Side-chain replacements in a nanobody directed at an Amycolatopsis acyl carrier protein

Target, the acyl carrier protein: MSEVTETVAEPTEVLDDRVVAGICAALESVLEAEVTDLGPETRLADAGLDSTGVLELLMQLEEALGIEFDAENLEMSHFESVGSLARFVSAEMAA

Starting nanobody: EVQLVESGGGLVQPGGSLRLSCAASGFPPDDATMHWVRQAPGKGLEWIGRIDDDGKTYYAPSLKSLVTISRDNSKNTLYLQMNSLRAEDTATYYCVRADLLVIVLLLLHWGQGTTVTVSS

A model of the two together, with the target as the first chain:
């Protein structure tokens, strides 16, 4: 058995491709710029978002995903990276 | 703790005007960026505008001629003046306080909302 034992996908969190794609598209729209190679490790602060940009991002995600965010559930850690935001959005959709 | 309470909503006829208030409490006297955001029934959030800590205002282009944001620091109150109201302005209106941290973390504090219905 030469297969790597670590090939099993980790089930605790699997990012929904639609959510990640939606976040990346929304980021490009808010920044009014093409952004290549966005991934889960992309830090939102490094993309240059301010509070208006964050609000606009949330609005675009609600529209794209058909959800309504509950402002009381928003925490600082959700906006550290694309991956962090994707995990939060996915959890809101499942709840 | 931070609390934001919107008021002033209600039923208004098309073409009317309305002023919404957002009473703020429970946070340091520091000025902060304050936003107005609305959500129409069955729709997503829509940004209306903001007022920065220096008093400069910014508005969504589609609403710029219809709304005015102001703040009364002595009452720690944010206002949204809306004119020439239309049926599509029917929505719940929220005020939002943004704390911008030096280390790139952003806290958003939302009010509970006040509902405006524009109907004849």

The site was a largely helical surface where the polar target residues S51 and T52 lay beside the hydrophobic V54, L55 and M59. Binder H35 in CDR1 hydrogen-bonded to target S51, and binder R50 in CDR2 to target T52. The binder's framework residues L45, W47 and W110 together covered target T52, L55, M59, E62 and A71, while CDR3 residues 104 to 108 met target A45, V54, L55 and M76.

Numbering is sequential along each chain and follows no antibody scheme. Every structure and binding outcome was computed, and nothing was measured.

H35->F + L106->Y seemed to diminish predicted affinity. The variant could not be placed reliably, so its contacts were unknown. Phenylalanine cannot reproduce the histidine's hydrogen bond to target S51, and tyrosine may have been too bulky beside target V54. The starting design remained the baseline, the best design so far.

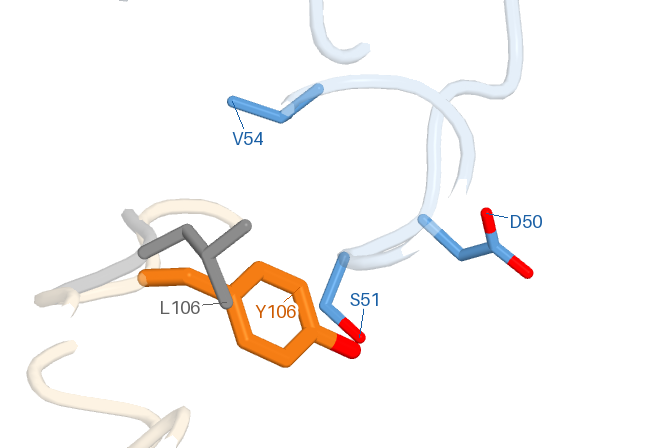
L106->Y is overlaid on the earlier pose near target D50, S51 and V54, with the old side chain gray, the new one orange and target residues blue. Dashes in these pictures mark polar contacts in a single prediction; a bond that most other predictions lack is treated as absent in the text.

Judged against the baseline, the A98->V + L106->I + L107->Y variant had a firmer predicted hold. In CDR3, A98 had only grazed target S51, whereas valine lay against S51, V54 and L55. Binder I106 kept target V54, added L44 and formed a backbone-to-backbone hydrogen bond with F79. Position 107 moved from target M76 to H78. Better filling of the hydrophobic surface probably helped, although no replacement was tested alone. All three were carried forward.

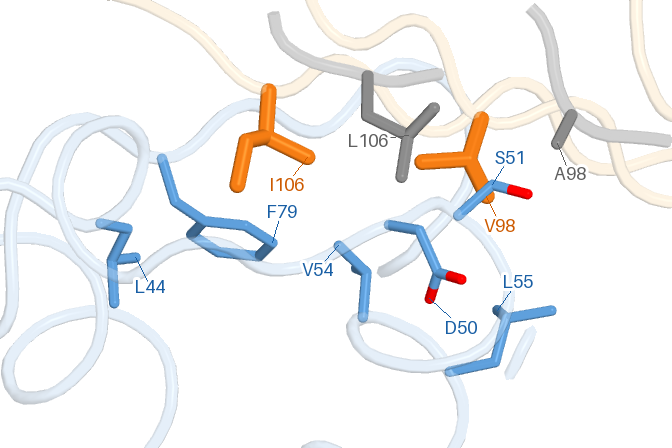
L106->I and A98->V are shown with target L44, D50, S51, V54, L55 and F79.

Modeled next was V96->I + V98->T + L105->E, which appeared to impair binding. Binder I96 sat more closely on target L55, but T98 kept only target S51, and E105 left target E80 for faint contact with R43 and S51. Binder H35 also lost its hydrogen bond. Threonine puts a hydroxyl in place of a valine methyl, plausibly a poor match for target V54 and L55. The baseline stood.

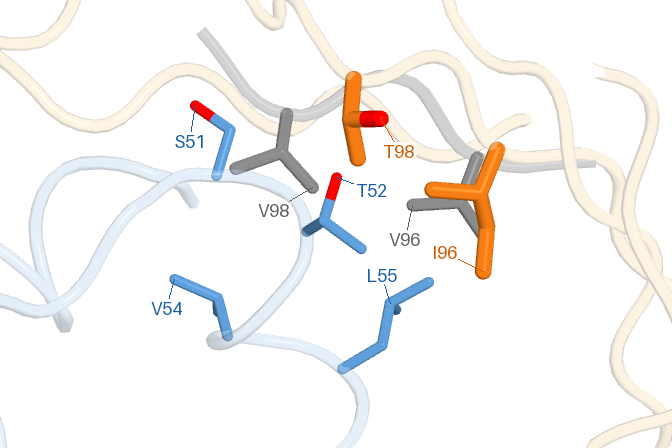
V98->T and V96->I are shown with target S51, T52, V54 and L55.

For H35->I + L100->K, predicted affinity worsened sharply, and the variant was dropped. No dependable complex emerged. Isoleucine could not supply the hydrogen bond to target S51, which may have mattered. Binder L100 had rested against target D50, but any attraction between lysine and that aspartate did not rescue the pair.

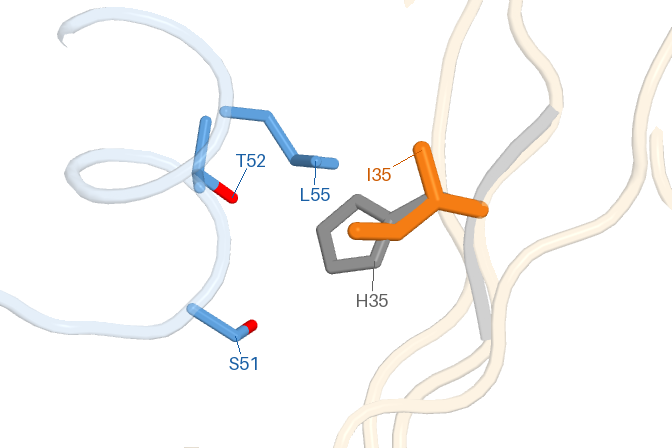
H35->I is overlaid on the earlier pose near target S51, T52 and L55.

The change V104->G + L105->I made the modeled hold tighter. Binder I105 retained target E80 and added H78. Position 104, previously in light contact with target F79 and E80, now also brushed R43 and A45. Glycine's flexibility may have let CDR3 settle more comfortably, though the contact changes were modest. Both replacements entered the baseline.

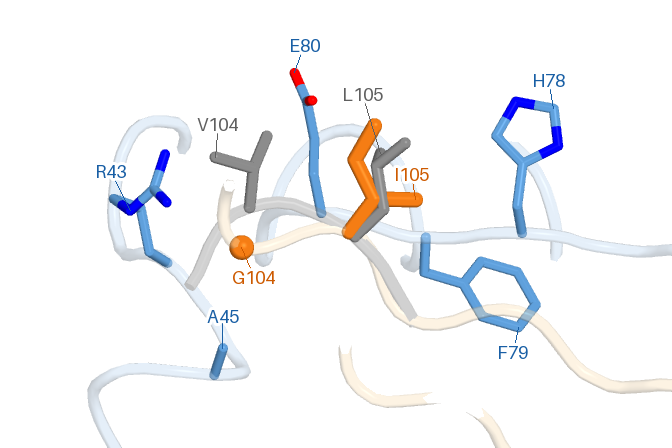
L105->I and V104->G are shown with target R43, A45, H78, F79 and E80.

Binding was computed for R50->T + Y107->W, and the result was approximate parity with the baseline. The shorter threonine gave up the hydrogen bond to target T52, while tryptophan lay against target H78 as tyrosine had. Binder T33 gained contact with target S51. The arginine's bond thus seemed dispensable or compensated here. Neither replacement was kept.

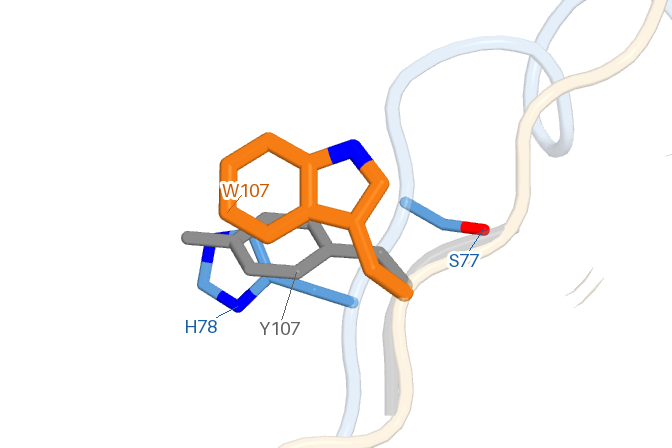
Y107->W is shown with target S77 and H78.

V98->Q + I105->H seemed to diminish predicted affinity greatly. The variant had no trustworthy placement and was discarded. Binder V98 had fitted against target S51, V54 and L55, where a longer, polar glutamine would probably be costly to bury. Histidine may also have disturbed the contacts of binder I105 with target H78 and E80.

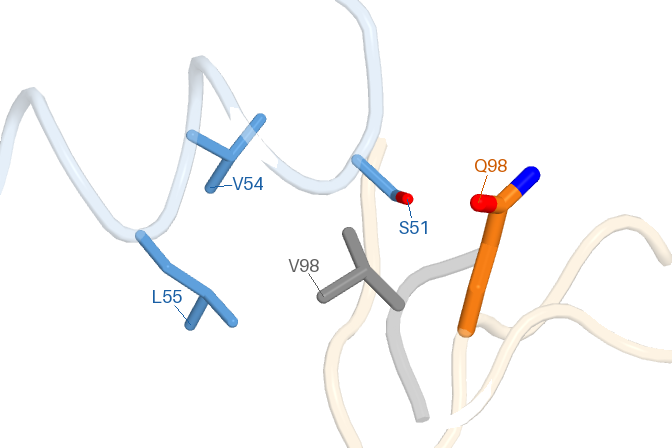
V98->Q is overlaid on the earlier pose near target S51, V54 and L55.

Against the baseline, the predicted hold of V96->W + I105->Y was neither clearly firmer nor looser. Tryptophan extended position 96 from target L55 to L58 and L74 as well. Tyrosine, however, left target H78 and E80 and only skimmed R43 and A45, and the binder's framework lost contacts with target M59 and F69. Gains and losses apparently canceled, and the baseline was unchanged.

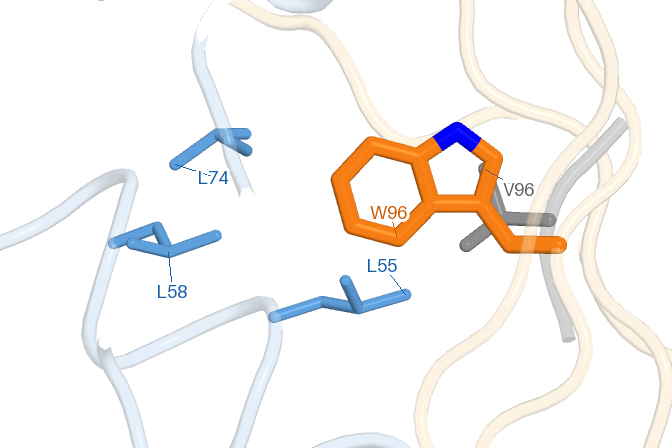
V96->W is shown with target L55, L58 and L74.

When T33->Y + H35->Q was modeled, it appeared to impair binding. In CDR1, position 33 traded a marginal contact with target S51 for packing against T52. Glutamine kept target L55 but, although polar, did not reproduce the hydrogen bond to S51. Binder R50 also lost its bond to target T52, and binder V98 its contact with target L55. This suggested that geometry mattered as well as polarity, and the pair was not retained.

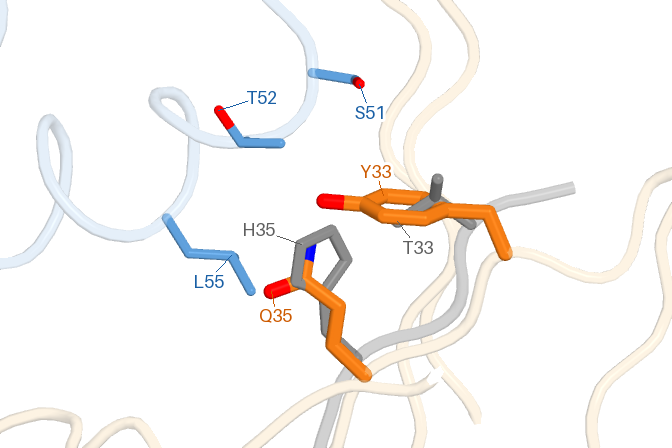
H35->Q and T33->Y are shown with target S51, T52 and L55.

With H35->L + R50->Y, computed affinity worsened greatly. Tyrosine lay across target T52 and L55 and hydrogen-bonded to E56 instead of T52, while leucine retained only target L55. Binder T33 took up a bond to target S51, but binder Q39 lost its bond to the backbone of target F69, and packing at target E62 and F79 was reduced. The new bonds apparently could not replace the old arrangement, so the baseline stood.

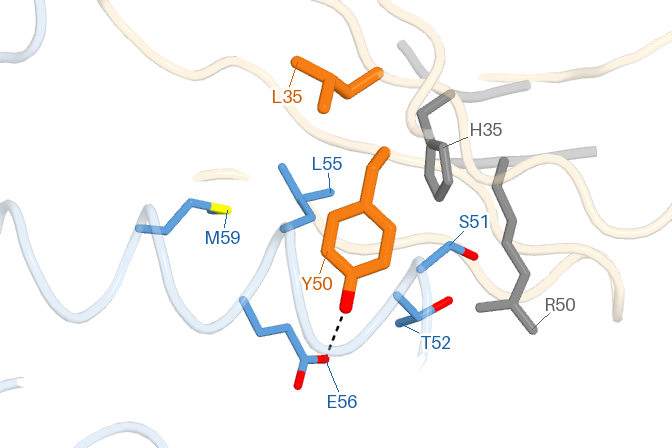
H35->L and R50->Y are shown with target S51, T52, L55, E56 and M59.

The change I105->L + I106->V left the predicted hold about the same. Valine preserved the contacts with target L44 and V54 and the backbone bond to F79. Leucine kept target E80 without H78, and binder L100 gained target L49 and V54. These positions seemed to tolerate similar aliphatic side chains, but neither replacement was adopted.

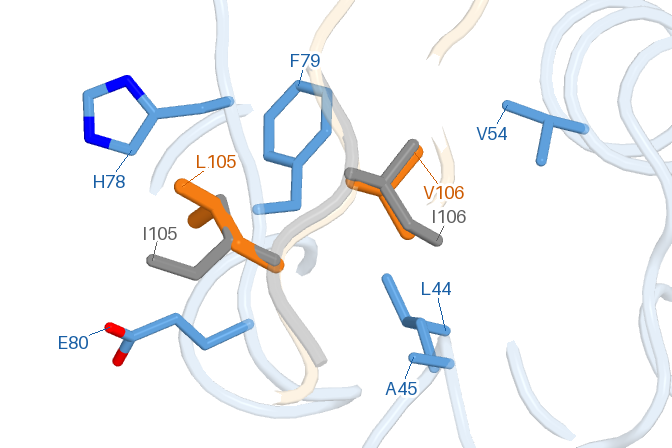
I106->V and I105->L are shown with target L44, A45, V54, H78, F79 and E80.

Predicted binding for R50->V + I106->M showed a loss relative to the baseline. Valine touched target T52 without hydrogen bonding. Methionine kept target V54 but shifted from L44 toward L49 and D50, and the backbone bond to F79 disappeared. The bond from binder H35 moved to the backbone of target S51. A long, flexible side chain may have seated CDR3 less well than a compact, branched one. The variant was set aside.

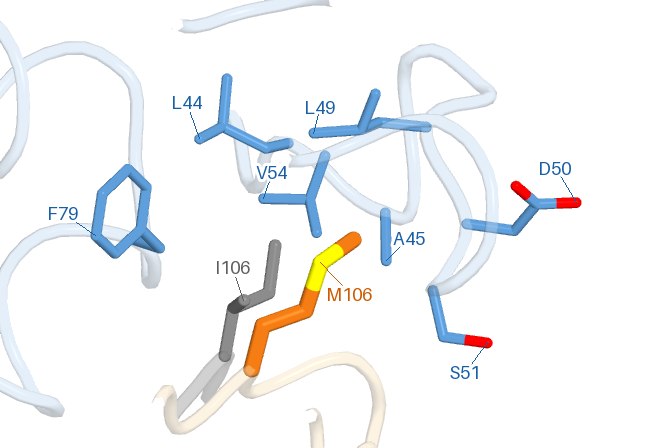
I106->M is shown with target L44, A45, L49, D50, S51, V54 and F79.

T33->I + L108->F seemed to enhance predicted affinity. Isoleucine turned a glancing contact with target S51 into a close one. Binder L108 had rested on target F79, whereas phenylalanine also reached the hydrophobic V54, L55, L58 and L74. The backbones of binder V98 and G104 gained bonds to target S51 and R43, respectively, although binder I106 lost its bond to target F79. Either replacement could have supplied the gain, and both were carried forward.

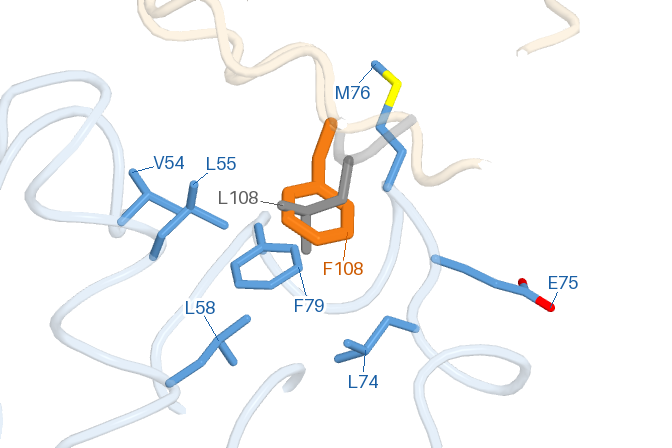
L108->F is shown with target V54, L55, L58, L74, E75, M76 and F79.

Compared with this baseline, P28->T + L100->V had a firmer modeled hold. Position 28 in CDR1 made no lasting target contact in either form. Position 100 kept target D50 and exchanged L49 and S51 for A45, while binder G104 lost its bond to target R43. These contacts did not explain the improvement. Both replacements joined the baseline.

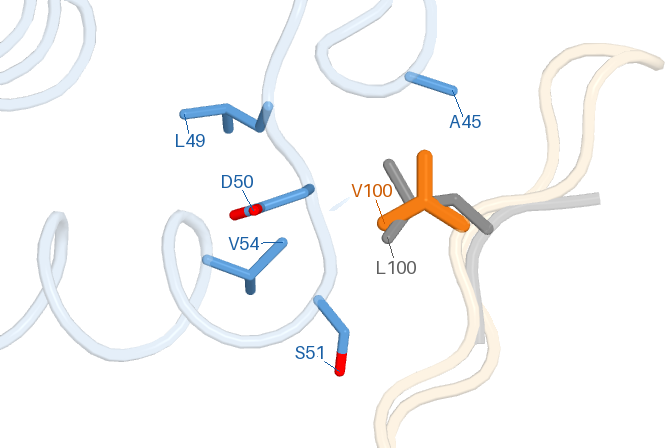
L100->V is shown with target A45, L49, D50, S51 and V54.

In the model, R50->S + Y107->W appeared to impair binding. Serine scarcely reached target T52 and lost the hydrogen bond, while both aromatic residues at 107 lay against target M76. Because the similar pair containing threonine had been neutral, the lost bond was an incomplete explanation. Serine's smaller size or the altered baseline may have contributed. Neither replacement was kept.

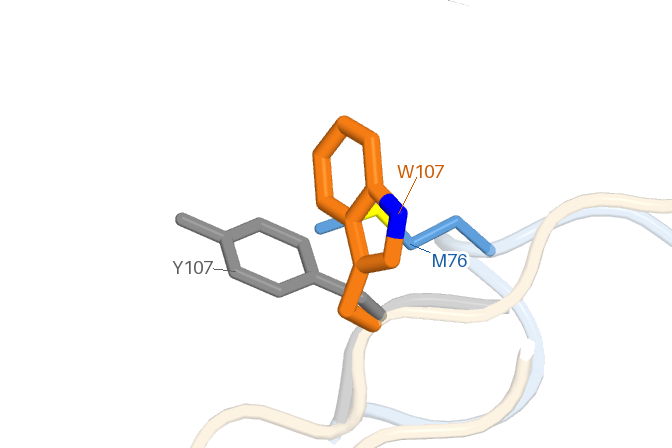
Y107->W is shown with target M76.

Binding computed for D31->E + F108->L was roughly at parity with the baseline, which was retained. Position 31 in CDR1 had no persistent target contact before or after. Leucine at 108 kept target F79 but gave up V54, L55, L58 and L74 at little apparent cost. This cautioned against crediting the earlier gain to the phenylalanine ring and suggested that binder I33 had contributed.

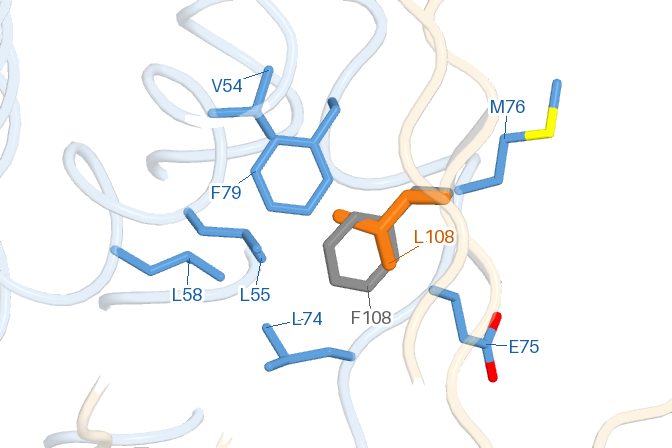
F108->L is shown with target V54, L55, L58, L74, E75, M76 and F79.

The best design overall carried P28->T + T33->I + A98->V + L100->V + V104->G + L105->I + L106->I + L107->Y + L108->F. Its predicted binding was far better than that of the starting nanobody, and its interface was modeled with confidence.

Final sequence: EVQLVESGGGLVQPGGSLRLSCAASGFTPDDAIMHWVRQAPGKGLEWIGRIDDDGKTYYAPSLKSLVTISRDNSKNTLYLQMNSLRAEDTATYYCVRVDVLVIGIIYFHWGQGTTVTVSS

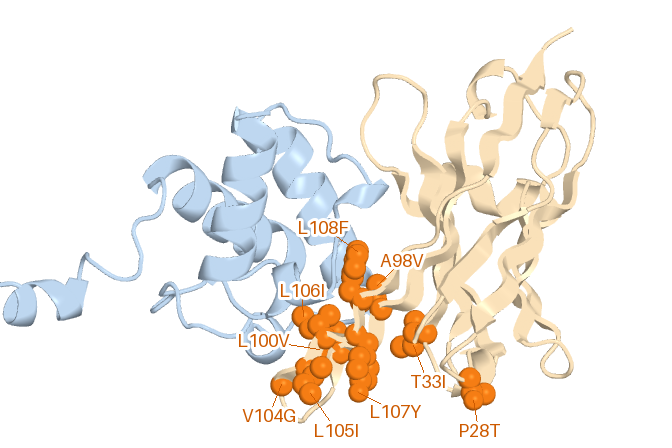
The final complex is shown with the target pale blue, the binder pale orange and side chains that differ from the start as orange spheres.

Overall, the predictions favored a binder that met target S51 and T52 with hydrogen bonds and covered the adjoining surface with hydrophobic side chains. Binder H35 and R50 supplied such bonds. Every variant replacing H35 fared worse, though each carried a second replacement, whereas R50 was once exchanged without clear cost. In the binder's framework, Q39 bonded to the backbone of target F69, L45 and W47 covered target M59, and Y94 and W110 covered target A71.

In CDR3, the predictions favored valine at 98 against target V54 and L55, and isoleucine or valine at 106 against target L44 and V54. Either phenylalanine or leucine served at 108 beside target F79. Binder I33, V100, G104, I105 and Y107 belonged to favorable combinations, with their individual shares unresolved. The predictions argued against replacing H35, placing polar side chains at 98, or putting long or bulky ones at 106, and added contacts alone did not ensure better modeled binding.